The target is bacterial 6-carboxy-5,6,7,8-tetrahydropterin synthase.

Target sequence: MFEIRVKHKFIARHALTNYRGATEKSHNHEWLCEAFIRSENLDEAGCAVDFIKVDEALSKITSEIEGSDVNAHPFFNGKSPSAENMAFFIFKKLESKIENHGAKLVRVTISEDPDHAASFIRE

Starting minibinder sequence: GHEEVIRAYRRELDALSSGSGRMSLRDLHRRLVALGKAMMDERFARGERRPTPEERAIWERLRPLYREVHRRLRRQ

Computed backbone of the complex, before any changes:
């Protein structure tokens, strides 16, 4: 079993909703997204997945929220734009883009700073 | 107004693009992040939730430079 990790940074503004009965003050972060992909197999070049294709997919997905207020994205209508929900958003959009002889997306981790991160994990 | 703010963002991005060879990668990264945050803070202060077409165009120029700088910092 092989595992690869792809890192992707983006800048976005968010505010947690229904936090202690109110919406918190909006904040900017430089977010770190980490996608973890597992595969039993390697291709002829010895790669579990094409890193360039994963990078392109992540860039396209994060462009939907980058440089804007995450709260305004339709996915977060009725969902607080927490790191947990952002990880879920990215996981759901990325998983269908991971195709290589049994390769699968197993985790997306979103960090708002070096000390605070959340993940969505598929068992 | 907004046009003057957009011109200021463009000038900063032009300076970062042309001056990158004389600037450390960490300083370039810091200034690119500061520019992106400043754009979002100014929009938020105007009460607008979505970027204007002019702001989107600046983001499209900023993103490849930001990606490249981040890629280089990982190799150091």
């Amino acid at each position: 079993m092989f595992e690869i990790r792809v890192k992707h940074k983006f800048i976005a503004r968010h505010a947690l909703t229904n936090y202690r009965g109110a919406t918190e003050k909006s904040h900017n972060h430089e977010w770190l997204c980490e996608a973890f992909i597992r595969s039993e197999n390697l291709d002829e070049a010895g790669c579990a997945v094409d890193f360039i294709k994963v990078d392109e997919a992540l860039s396209k997905i994060t462009s939907e929220i980058e440089g804007s207020d995450v709260n305004a994205h339709p996915f977060f209508n009725g969902k607080s734009p927490s790191a947990e929900n952002m990880a879920f958003f990215i996981f759901k959009k990325l998983e269908s883009k991971i195709e290589n002889h049994g390769a699968k997306l197993v985790r997306v981790t979103i960090s708002e700073d070096p000390d605070h991160a959340a993940s969505f994990i598929r068992e | 107004g907004h046009e003057e703010v957009i011109r200021a963002y463009r000038r900063e991005l032009d300076a970062l693009s042309s001056g990158s060879g004389r600037m450390s990668l960490r300083d370039l990264h810091r200034r690119l992040v500061a520019l992106g945050k400043a754009m979002m803070d100014e929009r938020f202060a105007r009460g607008e939730r979505r970027p204007t077409p002019e702001e989107r165009a600046i983001w499209e120029r900023l993103r490849p430079l930001y990606r490249e700088v981040h890629r280089r910092l990982r190799r150091q």

All structures and binding outcomes here are computational estimates, and none has been measured.

With F44H/R49Q installed, the design is predicted to be a far better binder than the starting one. In the binder's loop, Arg49 only grazes target Asp69 and Ala72, whereas Gln49 rests against both and forms a backbone-to-backbone hydrogen bond with Asp69. On helix 2, His44 keeps the phenylalanine's contact with target Arg13 but leaves Ser26, and binder Arg43 gains a salt bridge to target Asp69. A better-seated loop may explain the gain, though neither mutation is tested alone. Both are carried forward.

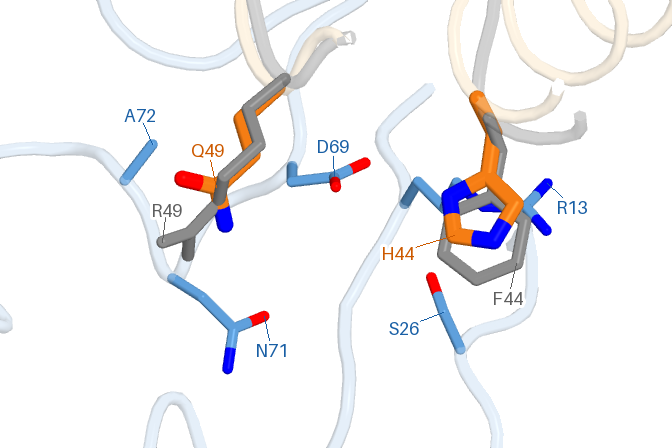
F44H/R49Q near target Arg13, Ser26, Asp69 and Ala72, with old side chains gray, new ones orange and target residues blue. In every panel, a dashed line is a polar contact in that particular model; only those that persist from model to model count as bonds in the text.

For binding to the target, H2Y is predicted to be harmful relative to the best design so far. Neither histidine nor tyrosine at this helix 1 position keeps a stable contact with the target. Elsewhere, binder Val33 gains contact with target Ile11, and binder Arg74 slips off target Lys7. These distant shifts do not clearly explain the loss, and His2 stays.

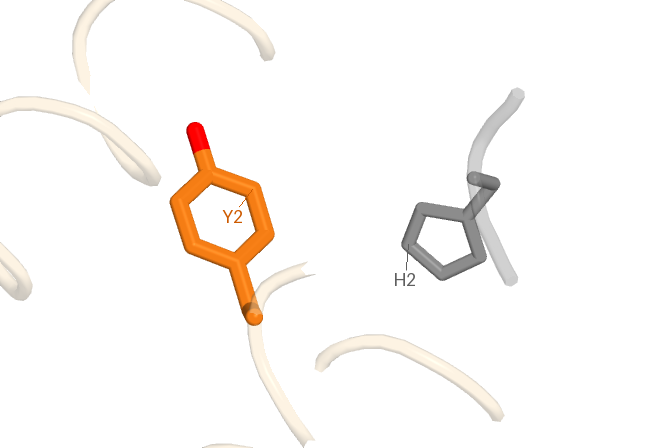
H2Y, with the old binder laid onto the new pose and no target residue close enough to draw.

H44R leaves the modelled hold on the target far looser than in the best design so far. Binder His44 lies against target Arg13. Arginine keeps that contact, reaches target Ser26 and forms a salt bridge with Asp69, but it also puts a positive charge beside Arg13. Repulsion probably outweighs the added contacts, and the mostly neutral histidine is kept.

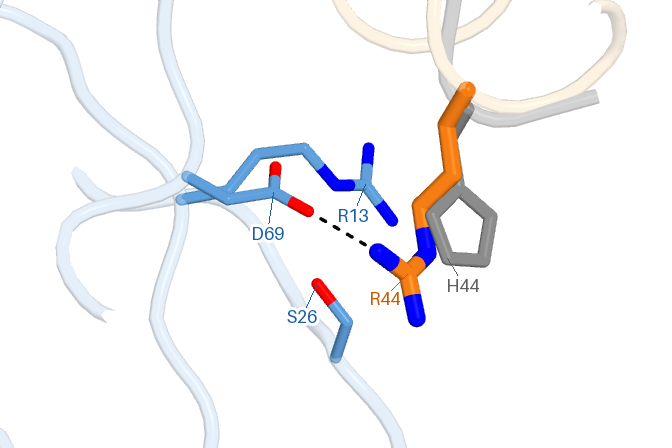
H44R with target Arg13, Ser26 and Asp69.

In the computed complex, the M40L/R43Q variant binds more favorably than the best design so far. On helix 2, Leu40 retains methionine's contacts with target Ile11, Ala12 and Gly67, trading Arg13 and Asn28 for Ser68. Binder Gln43 gives up arginine's contact with target Ser68 and salt bridge to Asp69 but still hydrogen-bonds to the Gly67 backbone, while binder Gln49 adds a hydrogen bond to Asp69. The less flexible leucine may fit this patch better, or the rearranged polar contacts may help. Both mutations are carried forward.

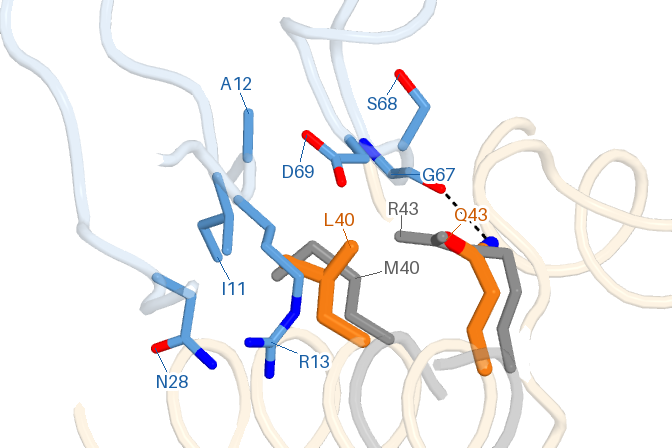
M40L/R43Q among target Ile11, Ala12, Gly67, Ser68 and Asp69.

The takeaway for K37D/Q43N is that predicted binding deteriorates sharply. Binder Lys37 lies along target Asn28 and His29, whereas the short Asp37 hardly reaches the surface. Binder Asn43, a methylene shorter than glutamine, loses the bond to the target's Gly67 backbone, and binder Gln49 loses a hydrogen bond to target Asp69. Both helix 2 positions may need the longer reach, and the variant is dropped.

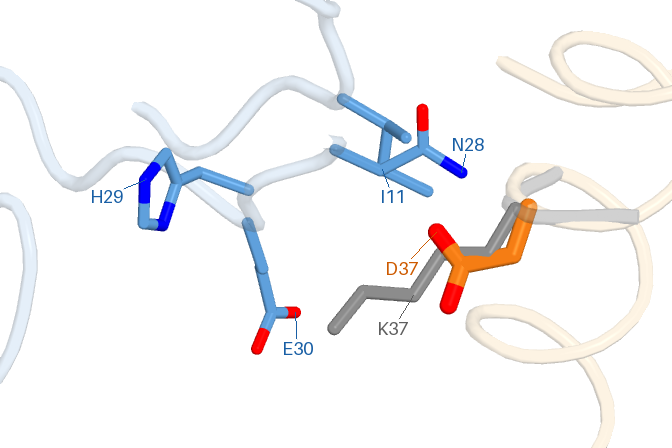
K37D near target Ile11, Asn28, His29 and Glu30.

With L40A/H44Y in place, the binder is expected to be much inferior to the best design so far. Ala40 touches only target Arg13, abandoning leucine's contacts with Ile11, Ala12, Gly67 and Ser68. Binder Tyr44 meets target Arg13 and Ser26, as the original phenylalanine does, and binder Gln49 loses its hydrogen bonds to target Asp69. Lost nonpolar packing is a likely cause, though the larger ring may contribute. Neither mutation is kept.

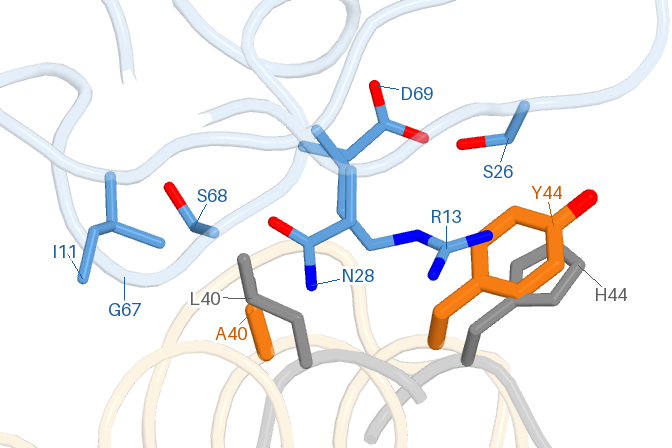
L40A/H44Y with target Ile11, Arg13, Ser26 and Gly67.

K37F/R63L is computed to be detrimental to binding. Binder Phe37 keeps lysine's contacts and adds target Ile11 and a backbone hydrogen bond to Asn28. On helix 3, Leu63 touches target Glu66 but cannot replace arginine's salt bridge, although binder Arg67 forms one there. Binder Gln43 and Gln49 also lose their hydrogen bonds to target Gly67 and Asp69. The extra packing apparently fails to repay these polar losses, so the best design so far stands.

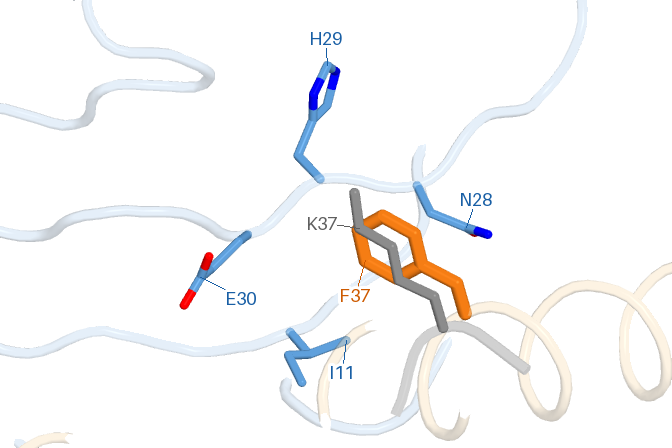
K37F beside target Ile11, Asn28 and His29.

Q43E/H70A leaves the predicted grip on the target much weaker. Binder Glu43 loses the hydrogen bond to the target's Gly67 backbone, plausibly because a carboxylate cannot donate one as an amide does, and nearby target Asp69 may repel it. On helix 3, Ala70 loses histidine's contact with target Lys9 and hydrogen bond to Glu30. Either mutation could account for the drop, and both are discarded.

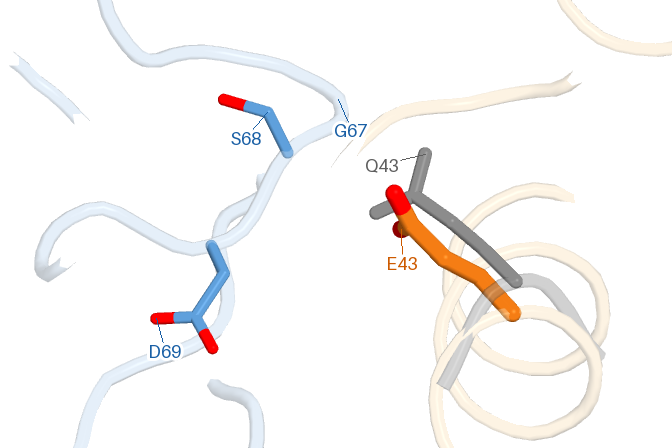
Q43E near target Gly67, Ser68 and Asp69.

In the modelled complex, the Q49Y variant binds far less favorably than the best design so far. Tyr49 still leans on target Asp69 but lacks glutamine's hydrogen bonds to it and its contact with Ala72. Binder Gln43 also lets go of the target's Gly67 backbone. The bulky ring seems to unseat the loop and the adjoining end of helix 2, so Gln49 stays.

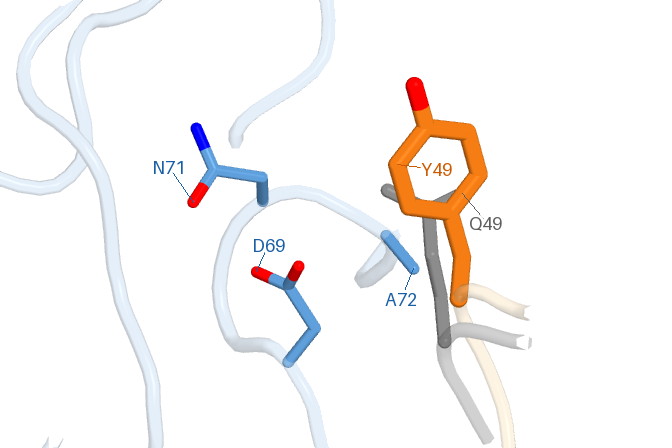
Q49Y with target Asp69, Asn71 and Ala72.

For H70Q, the upshot is that predicted binding improves. Binder His70 touches target Lys9 and hydrogen-bonds to Glu30, while Gln70 keeps the Lys9 contact and bonds to that residue's backbone instead. Nearby, binder Arg67 gains hydrogen bonds to the target's Lys9 backbone and Thr62, and binder Arg63 meets target Ser63. The flexible amide may let helix 3 settle better along the target strand. This variant becomes the best design so far.

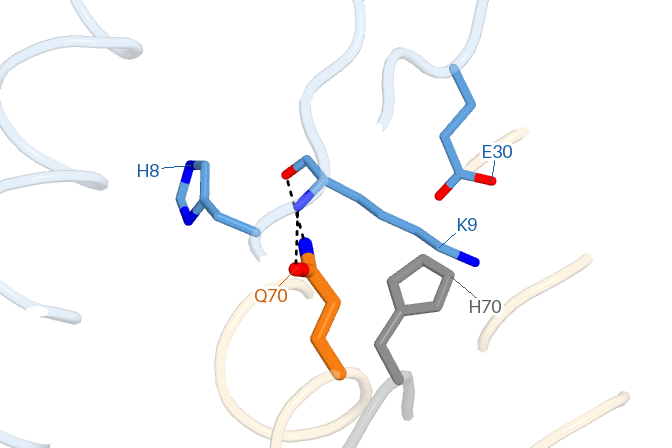
H70Q beside target His8, Lys9 and Glu30.

With G36N/R63E installed, the design is predicted to be a far poorer binder. The variant cannot be placed reliably on the target, so its contacts are unknown. In the best design so far, Gly36 on helix 2 just brushes target Ile11, and binder Arg63 pairs with target Glu66. Asparagine might crowd the first site and glutamate be repelled at the second. Both mutations are dropped.

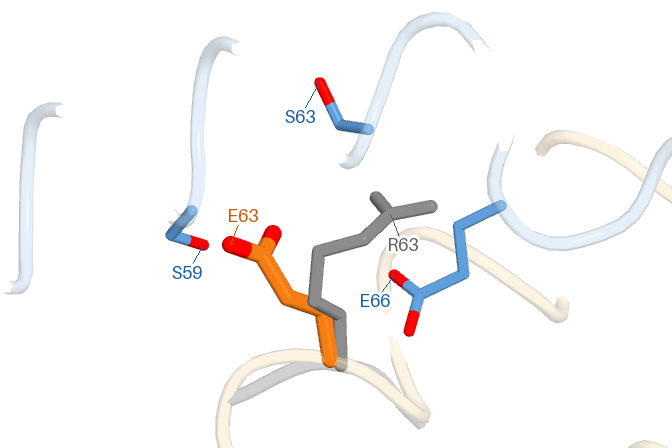
R63E laid onto the earlier design's pose, near target Ser59, Ser63 and Glu66.

For target binding, L40H/Y66L is expected to be very damaging, and the modelled complex is too uncertain to read contacts from. Histidine puts a polar ring where binder Leu40 covers target Ile11 and Ala12. On helix 3, leucine removes the Tyr66 ring that lies on target Lys9 and Ile11, along with the hydroxyl that can bond to Glu30. Either might disrupt the middle of the interface, and neither is kept.

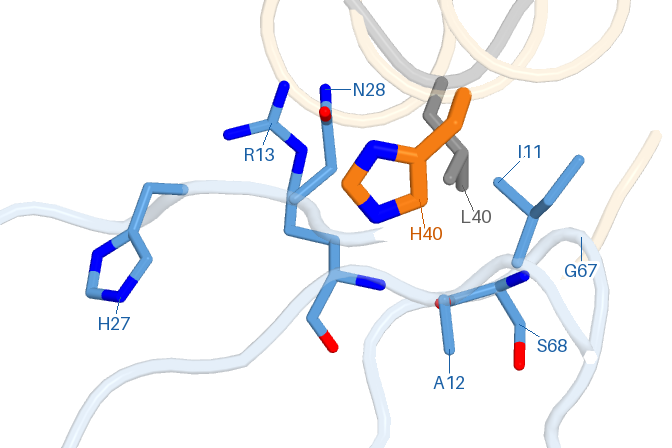
L40H laid onto the earlier design's pose, among target Ile11, Ala12, Arg13 and Gly67.

G36F makes the computed hold on the target far looser. Phe36 presses against target Ile11, which glycine scarcely reaches, but binder Val33, Lys37 and Leu40 lose contact with target Glu30, His29 and Arg13, respectively. The ring probably acts as a wedge under helix 2, whereas glycine allows a close approach. Gly36 is retained.

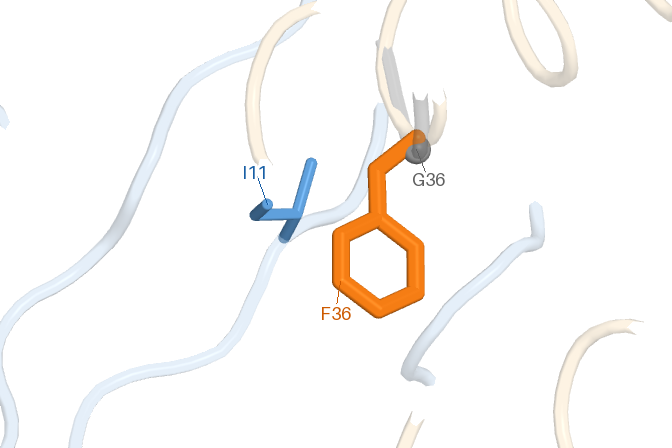
G36F next to target Ile11.

In the predicted complex, the L40S variant binds much less favorably than the best design so far. Ser40 hydrogen-bonds to target Arg13 but gives up leucine's packing across Ile11, Ala12, Arg13, Gly67 and Ser68. This single mutation suggests that a small polar group cannot replace the nonpolar bulk filling that patch. Leu40 stays.

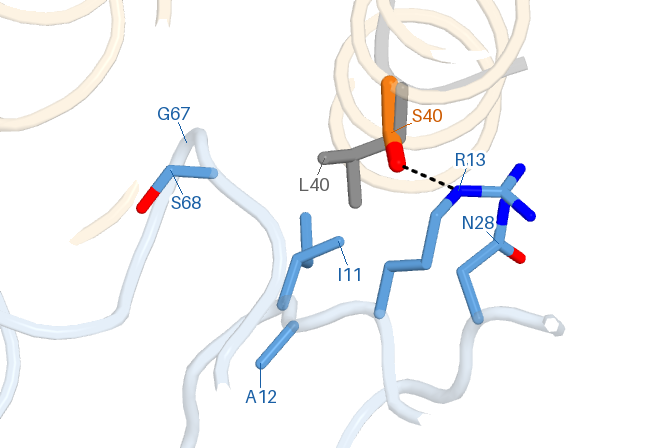
L40S with target Ile11, Ala12, Arg13, Gly67 and Ser68.

The result for R63I is that modelled binding deteriorates. Binder Ile63 touches target Glu66 but loses arginine's salt bridge to it and contact with Ser63, and binder Trp59 also comes off Glu66. In line with the leucine and glutamate variants, this points to a preference for a long, positive side chain here. Arg63 is kept.

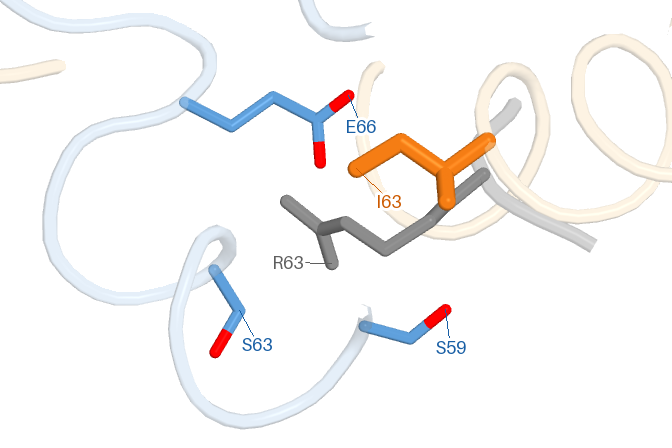
R63I near target Ser59, Ser63 and Glu66.

Carrying L40M/Y66L, the binder is expected to be far inferior to the best design so far. Met40 retains target Ile11, Ala12 and Gly67 but exchanges Arg13 and Ser68 for Asn28. Binder Leu66 holds only target Ile11, losing tyrosine's Lys9 contact and Glu30 hydrogen bond, though binder Gln70 now bonds to Glu30. Because earlier designs accommodate methionine, the missing tyrosine is the likelier cause, but it is not isolated. The pair is discarded.

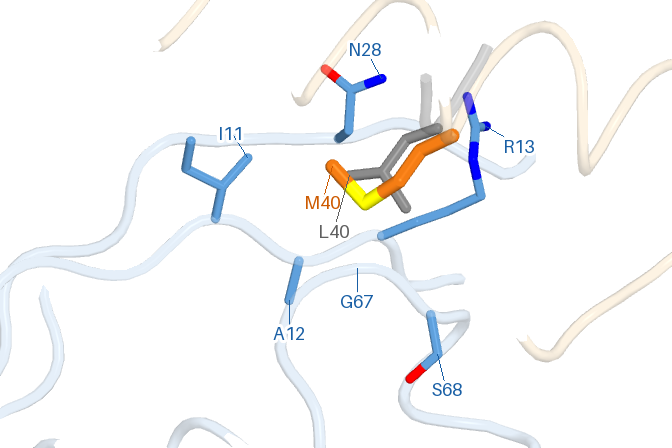
L40M among target Ile11, Ala12, Asn28 and Gly67.

D41S/R67M is predicted to hurt binding. On helix 2, Ser41 preserves aspartate's hydrogen bond to target Asn28 but not its salt bridge to Arg13. On helix 3, Met67 lies against target His8, Asp55 and Ser59, without arginine's salt bridge to Glu66 or hydrogen bonds to Ser59, Thr62 and the Lys9 backbone. Each mutation removes a complementary charge, so both may contribute, and neither is carried forward.

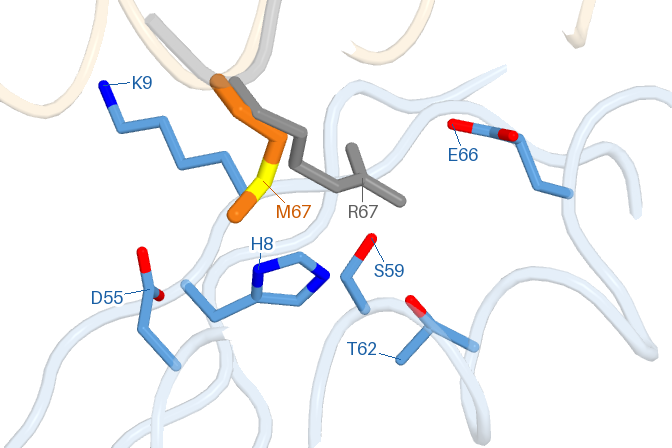
R67M with target His8, Lys9, Asp55, Ser59, Thr62 and Glu66.

D41Y/Q70A leaves the expected hold on the target far weaker, and no dependable binding arrangement emerges. Tyrosine removes the charge with which binder Asp41 pairs with target Arg13, and may be too large beside Asn28. Alanine lacks the amide with which binder Gln70 can reach the target's Lys9 backbone. These explanations rest on the old contacts alone. The best design so far is unchanged.

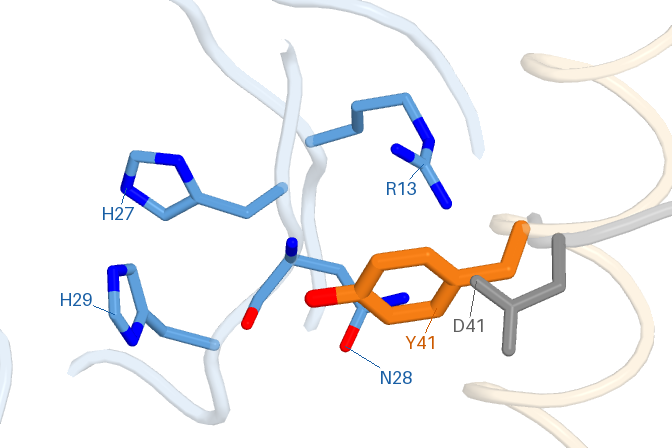
D41Y laid onto the earlier design's pose, near target Arg13, His27, Asn28 and His29.

In the computed complex, the W59S/R74D variant binds less favorably than the best design so far. On helix 3, Ser59 loses all of tryptophan's packing against target Ile11, Glu66 and Gly67. Binder Asp74 forms a salt bridge with target Lys7, replacing arginine's bridge to Asp55 and hydrogen bond to the Lys7 backbone. The new charge pair may not offset the lost ring, though the two effects cannot be separated. The variant is dropped.

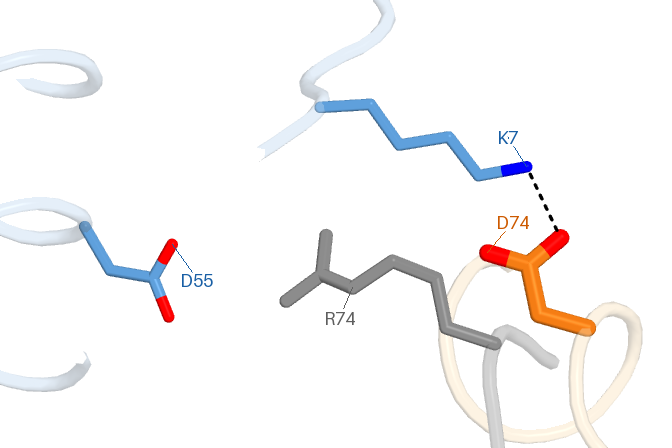
R74D with target Lys7 and Asp55.

The best design overall carries M40L/R43Q/F44H/R49Q/H70Q and is predicted to bind far better than the starting design, with a confidently modelled interface.

Final sequence: GHEEVIRAYRRELDALSSGSGRMSLRDLHRRLVALGKAMLDEQHARGEQRPTPEERAIWERLRPLYREVQRRLRRQ

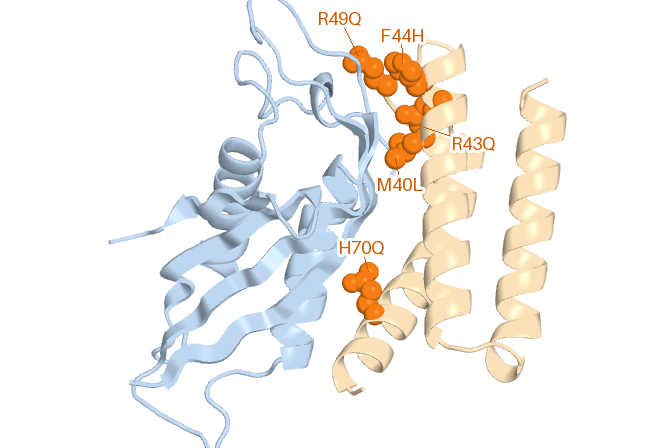
The whole final complex, with the target pale blue, the binder pale orange and side chains that differ from the start as orange spheres.

The predictions favor a binder that covers target Ile11 and its surroundings with nonpolar and aromatic side chains: leucine at 40, tryptophan at 59 and tyrosine at 66, with glycine at 36 apparently leaving room for helix 2. Single mutations support the choices at 36 and 40, while the evidence for the aromatics comes from paired ones.

Around this center, they favor hydrogen bonds to the target backbone, with glutamines at binder positions 43, 49 and 70 engaging target Gly67, Asp69 and Lys9. They also favor matched charges, with binder Asp41 and a mostly neutral His44 facing target Arg13, binder Arg63 and Arg67 facing target Glu66, and, less certainly, binder Arg74 facing target Asp55.

On the binder, the predictions argue against positive charge at 44, bulky rings at 36 or 49, small or polar residues at 40, and loss of the positive charge at 63. Paired mutations also caution against shorter or acidic side chains at 37 and 43. A new contact tends not to help when it displaces existing packing or backbone hydrogen bonds.